The target is an N-acetyltransferase domain-containing protein from Enterobacterales.

Target sequence: MNHSDLSQCRVDTDRLLIAPFTAADADDVYQAITPTLTRFMNFEPEESPEAFANVWQGWLPLIREGEEAMFIARLRDGKGFVGMGGVHNLHSATPELGIWVKESLHGQGYGREIVQAMALWASERYRPQHFLYPVAEQNAPSRRIAESLGGVVAGRRENIKYDCVVYHLPPQL

Starting nanobody, numbered sequentially along the chain: QVQLVESGGALVQPGGSLRLSCAASGFTFDIRLVRWYRQAPGKEREWVAGMMKDLRLISYEDSVKGRFTISRDDARNTVYLQMNSLKPEDTAVYYCNVRLDDNYWGQGTQVTVSS

This is the structural model for those sequences.
């Protein structure tokens, strides 16, 4: 069982510094969550920074308790905010991955880079059977990410906004 | 067999209001997930509003929040979309979608907002 504090972990790549969310990241995240970005995410932008604080304050104990890995990706200069990723249900046989990239940085391969880094980190640490990666059926770029990492559609979900396909991604070793 | 019939689409001036209806028939189960979509000419169908009864969730796409209201009449198996403060950008064919064992769609109703 690996329920240790995740606040100090690092998951860096060639172009990105990837580390757990902290309060210092909140403004960058809030500003990046727009109606366009959330078209294929099962949430809407919060109405204010204060409303968003009620959401992200709940993330901090989950990270500290090792229950959820919520990551911030930045360019290697440490200041260029790129996006956010998550590995949910960390201790299950099938953790769930999710990511989003700041709208202005779409189309540059950052999404795949983040997903691959998180999957590798979680594969080494938790030894899952596979990952779940739910993607809105119409979200072709995100579907291509899953497929490029060996993902195959193995299920479906729906939510209040859209239908999803659920990819099974193999462990990254 | 499940049937959905949308109605209430019309030509209105900017700032006007319309109420769309989606009447469902042909099933015995409670409607638990209802969604409204719209499709403007030359654009992809986009989500507008949704309602999940069991979770008591209602959500709206950002551009319609505060102007549109989804509601339901369970006795009539009918869902409504009240559209206020209409803008030319709201011009589209509006579709209701009901999730039961599968997705069911109506044929759509045209809303045109033009002066």
């Amino acid at each position: 069982m690996n329920h240790s504090d995740l606040s100090q972990c690092r998951v860096d790549t060639d172009r990105l510094l990837i580390a757990p969310f902290t309060a210092a990241d909140a403004d960058d995240v809030y500003q990046a969550i727009t109606p366009t970005l959330t078209r294929f995410m099962n949430f809407e932008p919060e109405e204010s920074p204060e409303a968003f604080a009620n959401v992200w304050q709940g993330w901090l104990p989950l990270i500290r308790e090792g229950e959820e890995a919520m990551f911030i990706a930045r360019l290697r200069d440490g200041k260029g905010f790129v996006g956010m990723g998550g590995v949910h249900n960390l201790h299950s046989a099938t953790p769930e991955l999710g990511i989003w990239v700041k709208e202005s940085l779409h189309g540059q391969g950052y999404g795949r880079e983040i997903v691959q880094a998180m999957a590798l980190w979680a594969s080494e640490r938790y030894r899952p059977q596979h990952f779940l990666y739910p993607v809105a059926e119409q979200n072709a770029p995100s579907r291509r990410i899953a497929e490029s990492l060996g993902g195959v559609v193995a299920g479906r979900r729906e939510n209040i906004k859209y239908d999803c396909v659920v990819y099974h991604l193999p462990p990254q070793l | 067999q499940v049937q959905l019939v949308e109605s209430g689409g019309a030509l209105v001036q900017p700032g006007g209001s319309l109420r769309l209806s989606c009447a469902a028939s042909g099933f015995t189960f409670d409607i638990r997930l209802v969604r409204w979509y719209r499709q403007a000419p030359g654009k992809e169908r986009e989500w507008v509003a949704g309602m999940m009864k069991d979770l008591r969730l209602i959500s709206y796409e950002d551009s319609v929040k505060g102007r549109f209201t989804i509601s339901r009449d369970d006795a009539r198996n009918t869902v409504y979309l009240q559209m206020n403060s209409l803008k030319p950008e709201d011009t589209a064919v509006y579709y209701c979608n009901v999730r039961l064992d599968d997705n069911y769609w109506g044929q759509g109703t045209q809303v045109t907002v033009s002066s």

All structures and shifts in binding described here were computed, and none was checked by experiment.

The first variant changed the binder's Arg35 to His, Ser59 to Thr and Asn103 to Arg. Arg35, in CDR1, had formed a salt bridge with target Asp163, hydrogen-bonded to the backbone of target Asn159 and rested against target Ile160. Ser59, in CDR2, also lay against that isoleucine, while Asn103, in CDR3, hydrogen-bonded to the aspartate. The variant ranked far worse than the start, with no reliable binding pose. Histidine is shorter than arginine and mostly neutral, so the salt bridge was a likely casualty.

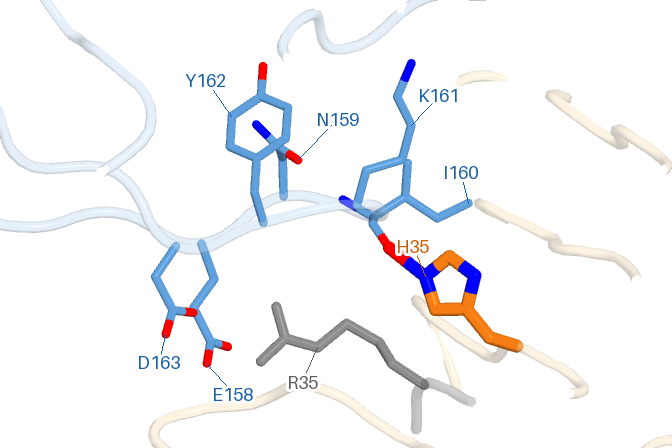
Arg35 to His near target Asn159, Ile160 and Asp163, with the old side chain gray, the new orange and target residues blue. Throughout, dashed lines are the polar contacts of just the one model drawn; the description keeps to bonds found in a majority of the models.

The second variant changed Gly50 to Leu, Met52 to Ile and Ser59 to Arg, all in CDR2. Gly50 had only grazed target Ile160, whereas the other two packed against it. Computed binding went down sharply, and the complex could not be modelled with confidence. A leucine in place of glycine may have crowded the target's isoleucine.

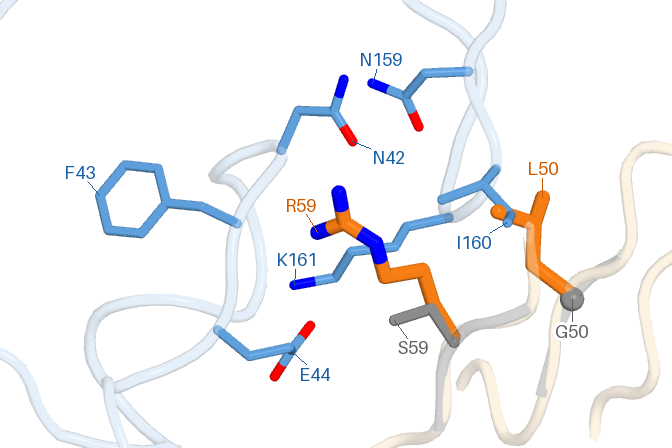
Ser59 to Arg and Gly50 to Leu, overlaid on the starting pose near target Asn42, Glu44 and Ile160.

Next came Leu33 to Phe in CDR1, Ile58 to Thr in CDR2 and Arg99 to Asp in CDR3. Leu33 had brushed target residues 158 to 160, Ile58 had skimmed target Ile160, and Arg99 had formed a salt bridge with target Glu158. This set was predicted to be very harmful and gave no dependable pose. Aspartate might have been repelled by the glutamate, or the phenyl ring might have been too bulky.

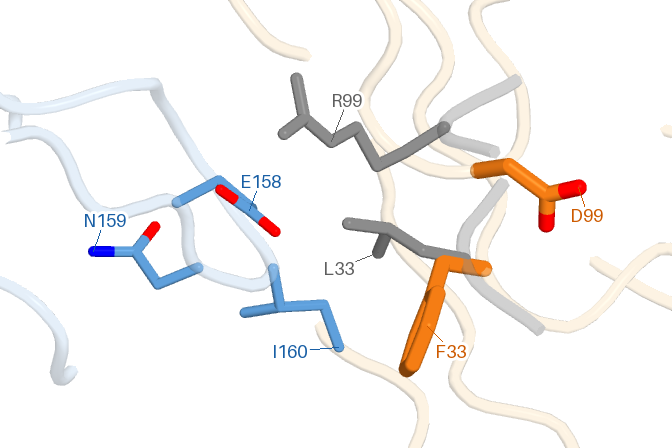
Leu33 to Phe and Arg99 to Asp, overlaid on the starting pose near target Glu158.

The fourth variant combined Arg35 to Ile, Ser59 to Thr, Arg99 to Asn and Asn103 to Arg, replacing the binder's partners for target Asp163 and Glu158 and a neighbor of target Ile160. It was predicted to bind far worse, and its placement was uncertain. Isoleucine has no polar group, and a new arginine at 103 apparently could not compensate for the one removed from 35.

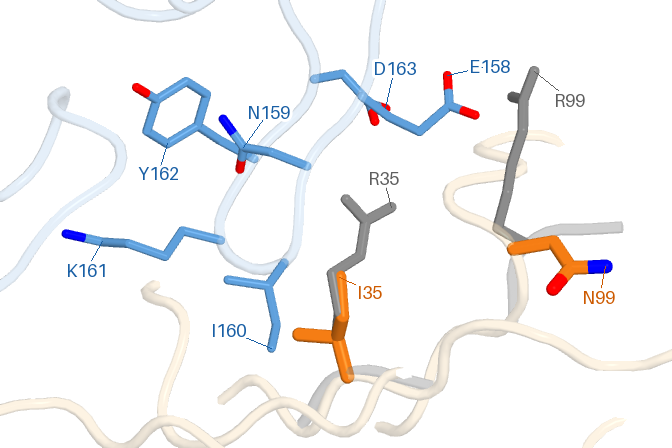
Arg35 to Ile and Arg99 to Asn, overlaid on the starting pose near target Glu158 and Asp163.

Arg35 to Tyr was then tried with Met51 to Ala and Ser59 to Lys. Besides the salt-bridging arginine, this altered two CDR2 residues at target Ile160, which Met51 had hardly reached. The substitutions were expected to reduce affinity greatly, and no convincing complex emerged. Tyrosine can donate a hydrogen bond but offers no positive charge to target Asp163, a plausible cause.

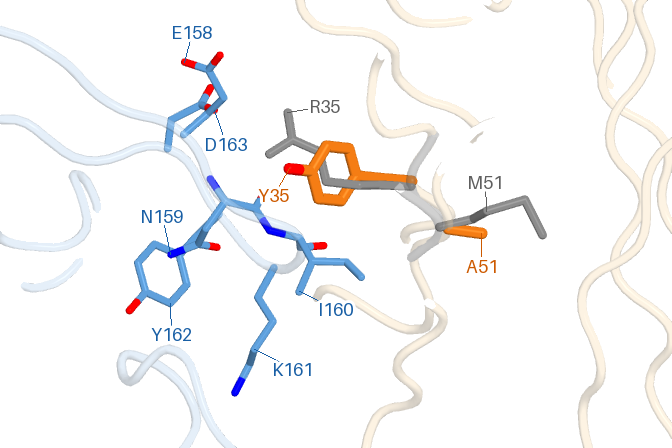
Arg35 to Tyr and Met51 to Ala, overlaid on the starting pose near target Ile160 and Asp163.

The sixth variant changed Leu33 to Lys, Arg35 to Thr and Arg99 to Gly. The leucine had sat loosely by target Glu158, and the arginines had paired with target Asp163 and Glu158, respectively. It ranked far below the start, without a trustworthy pose. Threonine was probably too short to make the bonds of Arg35.

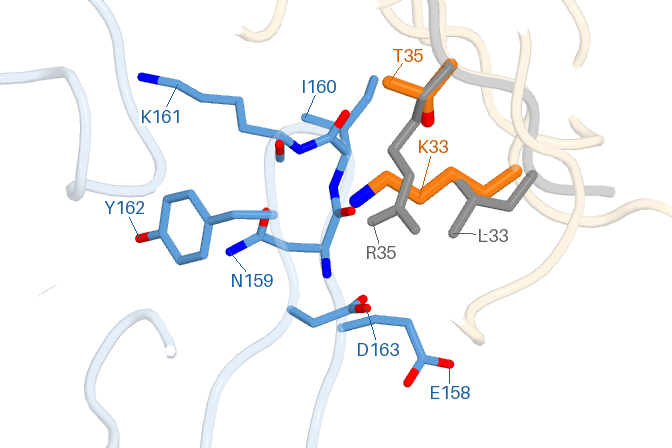
Arg35 to Thr and Leu33 to Lys, overlaid on the starting pose near target Glu158 and Asp163.

The seventh variant made Leu33 to Lys, Leu57 to Met and Arg99 to Lys. Leu57, in CDR2, had packed against target Ile160, and the other two had adjoined target Glu158. Computed binding fell steeply, leaving the pose unresolved. Although Arg35 remained, lysines beside the glutamate were not enough, which suggested that this patch needed something other than positive charge.

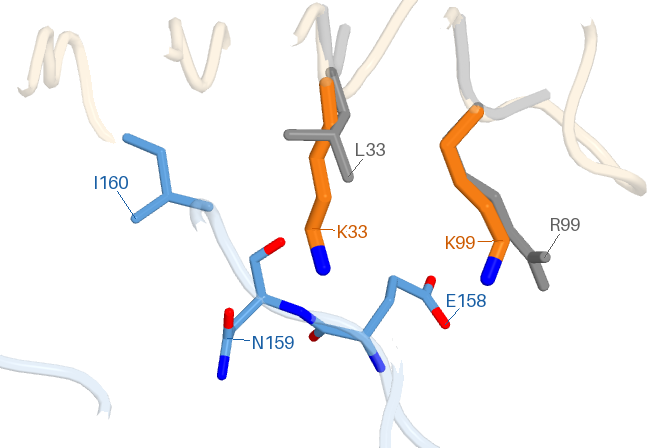
Leu33 to Lys and Arg99 to Lys, overlaid on the starting pose near target Glu158.

The eighth variant changed Leu33 to Ile, Arg99 to Val and Asn103 to Ser, again altering the loose contact and salt bridge at target Glu158, along with the hydrogen bond to target Asp163. It was predicted to bind far better and became the current lead, with all three substitutions carried forward. Ile33 and Val99 both packed against the glutamate, and Ser103 kept the hydrogen bond. Arg35 gained packing against target Lys161 and Tyr162, while binder Asp62 lost contact with target Pro35. Compact, branched side chains may have fitted the glutamate's carbon stem and let Arg35 settle closer, though no single substitution could be credited.

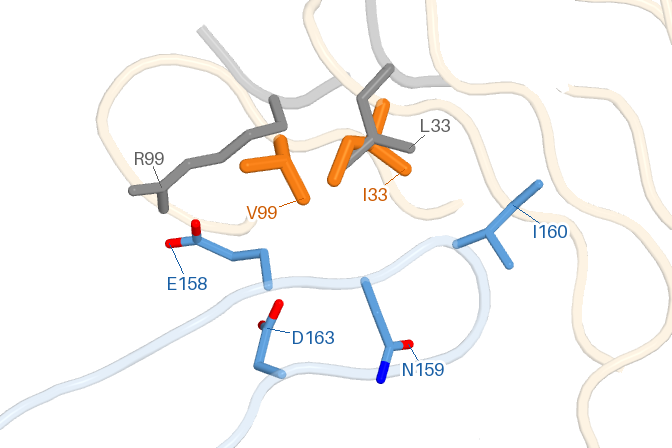
Leu33 to Ile and Arg99 to Val beside target Glu158 and Asn159.

On that background came Arg35 to Lys, Met52 to Leu and Ser103 to Gly. Arg35 now also hydrogen-bonded to the backbone of target Tyr162, Met52 lay against target Ile160, and Ser103 bonded to target Asp163. The variant ranked far worse than the current lead and could not be placed reliably. Lysine keeps the charge but lacks the branched guanidinium group that can bridge several acceptors, and glycine removed the serine's hydroxyl, so either could have mattered.

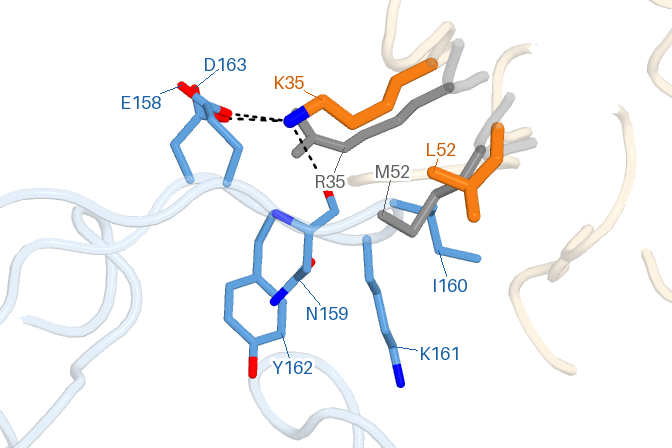
Arg35 to Lys and Met52 to Leu, overlaid on the lead's pose near target Ile160 and Asp163.

The tenth variant changed Met51 to Ile, Leu57 to Asp and Ser59 to Pro. In the current lead, the first two had only brushed target Ile160, while Ser59 packed against it. The set was predicted to be harmless but no real gain, and was not kept. Pro59 preserved the packing, Ile51 and Asp57 stayed peripheral, and binder Asp62 regained target Pro35. Such marginal contacts presumably left room for different chemistry at 51 and 57.

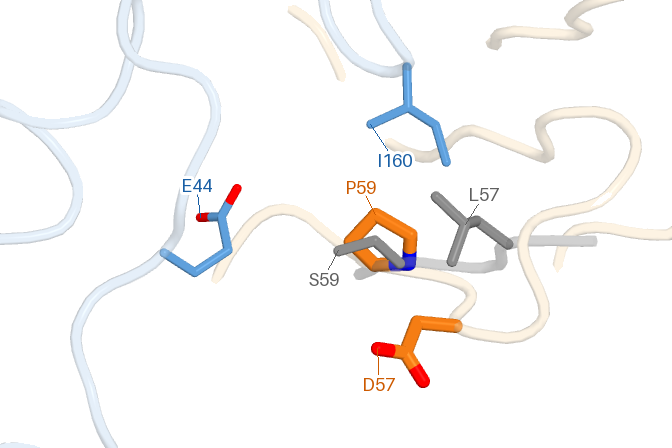
Ser59 to Pro and Leu57 to Asp near target Glu44 and Ile160.

Met52 to Asp, Asp54 to Glu, Leu57 to Ala and Ser59 to Arg followed, all in CDR2. Met52 and Ser59 had packed against target Ile160, Leu57 had grazed it, and Asp54 had no persistent contact. These substitutions were expected to enhance affinity, and all four entered the current lead. Asp52 and Arg59 still packed against the isoleucine, while Glu54 and Ala57 made little or no contact. Arg59 also reached a target loop, hydrogen-bonding to the side chain and backbone of Asn42 and forming a salt bridge with the target's Glu44. Those bonds probably outweighed its closeness to the positive target Lys161. The same arginine had appeared in the second variant, so its value seemed to depend on the accompanying residues.

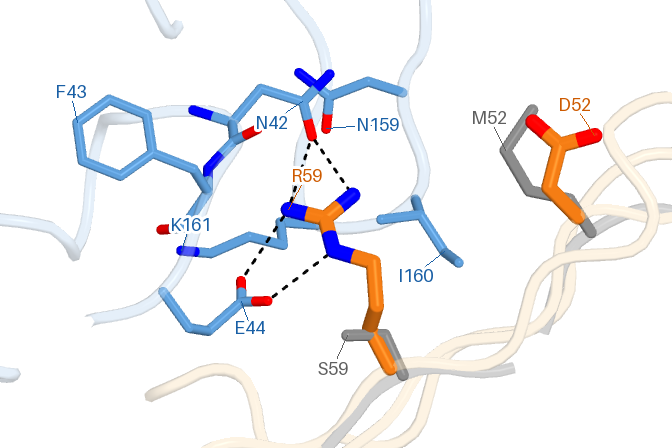
Ser59 to Arg and Met52 to Asp near target Asn42, Glu44, Ile160 and Lys161.

The twelfth variant changed Ile33 to Phe, Arg35 to Lys, Gly50 to Ala and Arg59 to Ser. Ile33 had packed against target Glu158 and Asn159, Gly50 had skimmed target Ile160, and the arginines had held the target's Asp163 and Glu44. It was predicted to bind much worse, with no credible pose. Serine at 59 had been compatible with earlier leads, so suspicion fell mainly on the other three substitutions.

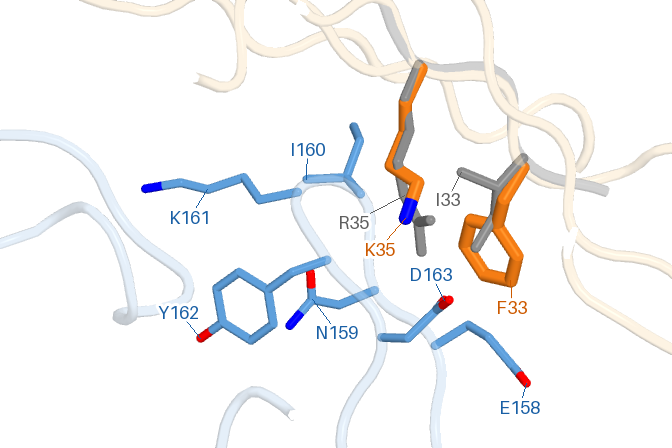
Arg35 to Lys and Ile33 to Phe, overlaid on the lead's pose near target Glu158 and Asp163.

Another variant combined Leu55 to Asp, Arg56 to Gly, Arg59 to Ser and Val99 to Ala. The first two, in CDR2, had made no lasting contact, Arg59 had bonded to target Asn42 and Glu44, and Val99 had rested on target Glu158. It ranked worse than the current lead, though a pose was retained. Ala99 still met the glutamate, and positions 55 and 56 stayed clear of the target. Ser59 touched only target Ile160, which Asp52 no longer packed against. Losing the arginine's polar bonds was the likeliest explanation.

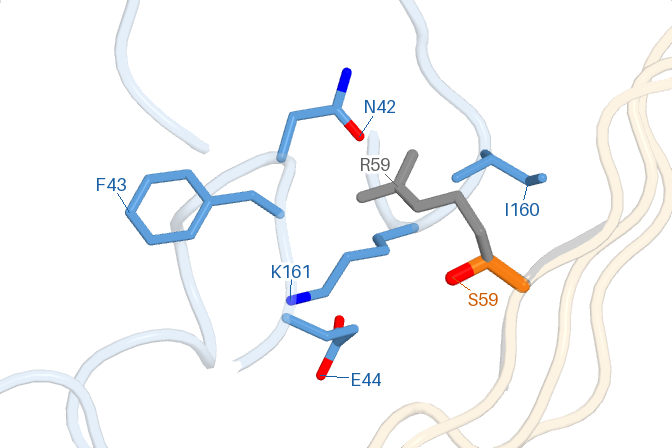
Arg59 to Ser near target Asn42, Glu44 and Ile160.

The fourteenth variant made Ile33 to Leu, Arg35 to Glu, Arg59 to Lys and Val99 to Ile, replacing the pair packed against target Glu158 and both of these salt-bridging arginines. Computed binding dropped heavily, and the model gave no clear arrangement. Glutamate at 35 would have faced the like-charged target Asp163, a more probable cause than the three conservative substitutions.

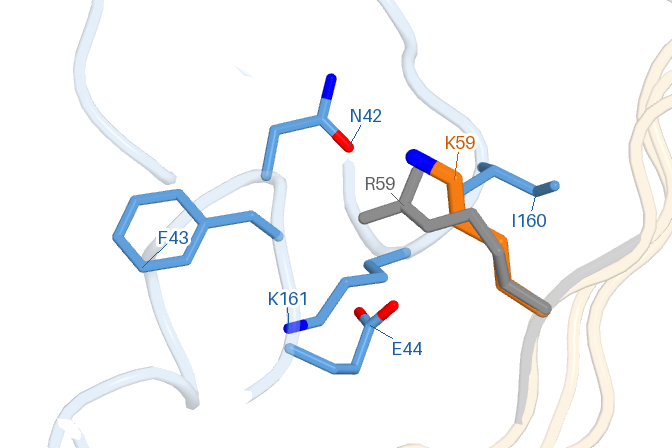
Arg59 to Lys, overlaid on the lead's pose near target Asn42 and Glu44.

Then came Gly50 to Glu, Met51 to Asn, Val99 to Thr and Ser103 to Gly. The first two had been at the edge of target Ile160, Val99 had packed against target Glu158, and Ser103 had bonded to target Asp163. The combination was predicted to be strongly harmful and yielded no reliable complex. A charged side chain at 50 may have fitted poorly beside the isoleucine, and glycine could not supply the serine's hydrogen bond.

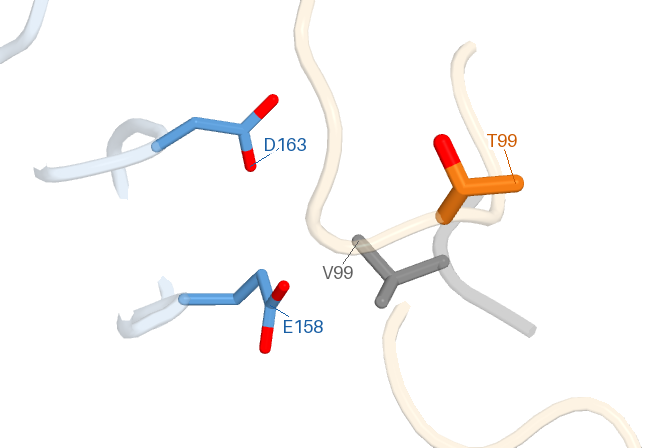
Val99 to Thr, overlaid on the lead's pose near target Glu158 and Asp163.

The sixteenth variant changed Arg32 to Ile, Ala57 to Thr, Ile58 to Phe and Arg59 to Pro. Arg32, in CDR1, had formed a salt bridge with target Glu158 in the current lead, Ala57 and Ile58 had brushed target Ile160, and Arg59 had engaged target Asn42 and Glu44. It ranked far worse, with its pose undetermined. Proline at 59 had been tolerated before, so giving up both salt bridges together, or adding bulk at 58, seemed more likely responsible than proline itself.

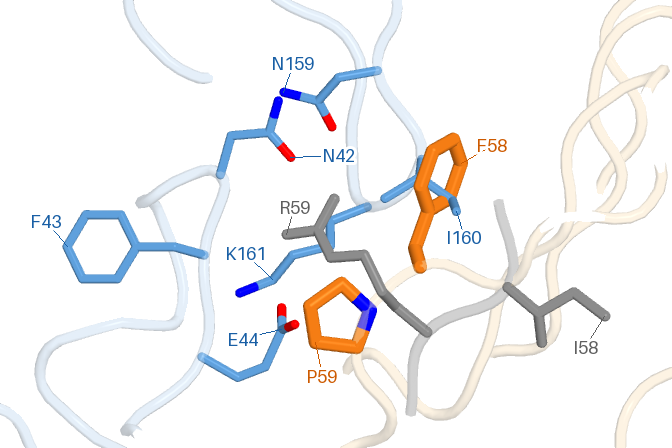
Arg59 to Pro and Ile58 to Phe, overlaid on the lead's pose near target Asn42, Glu44 and Ile160.

The best design was the eleventh variant, carrying Ile33, Asp52, Glu54, Ala57, Arg59, Val99 and Ser103. It was predicted to bind far better than the start, with a moderately confident interface.

Final sequence: QVQLVESGGALVQPGGSLRLSCAASGFTFDIRIVRWYRQAPGKEREWVAGMDKELRAIRYEDSVKGRFTISRDDARNTVYLQMNSLKPEDTAVYYCNVVLDDSYWGQGTQVTVSS

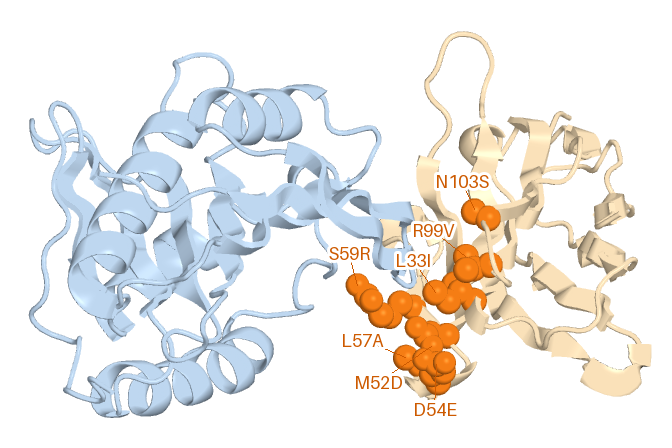
The final complex, with the target pale blue, the binder pale orange and side chains that differ from the start as orange spheres.

For this target, the predictions favored a binder that grips Glu158 through Asp163, centered on an arginine at binder position 35 that pairs with the aspartate and bonds to the neighboring backbone. Every variant lacking it ranked far worse, even with lysine, although other substitutions always came along. Target Glu158 was best met by compact hydrophobic residues at binder positions 33 and 99, with Arg32 supplying the charge. A small hydrogen-bonding residue at 103 suited target Asp163, and arginine at 59 extended the interface to target Asn42 and Glu44. In the binder's framework, which was never varied, Tyr37 and Trp47 bonded to the backbone of target Lys161 and Ile160, Glu44 and Arg45 held target Arg39, and Asp62 rested on target Pro35.

Binder positions 52, 54 and 57 accepted acidic residues. The predictions argued against replacing Arg35 and, more tentatively, against enlarging Gly50, putting phenylalanine or lysine at 33, or leaving glycine at 103.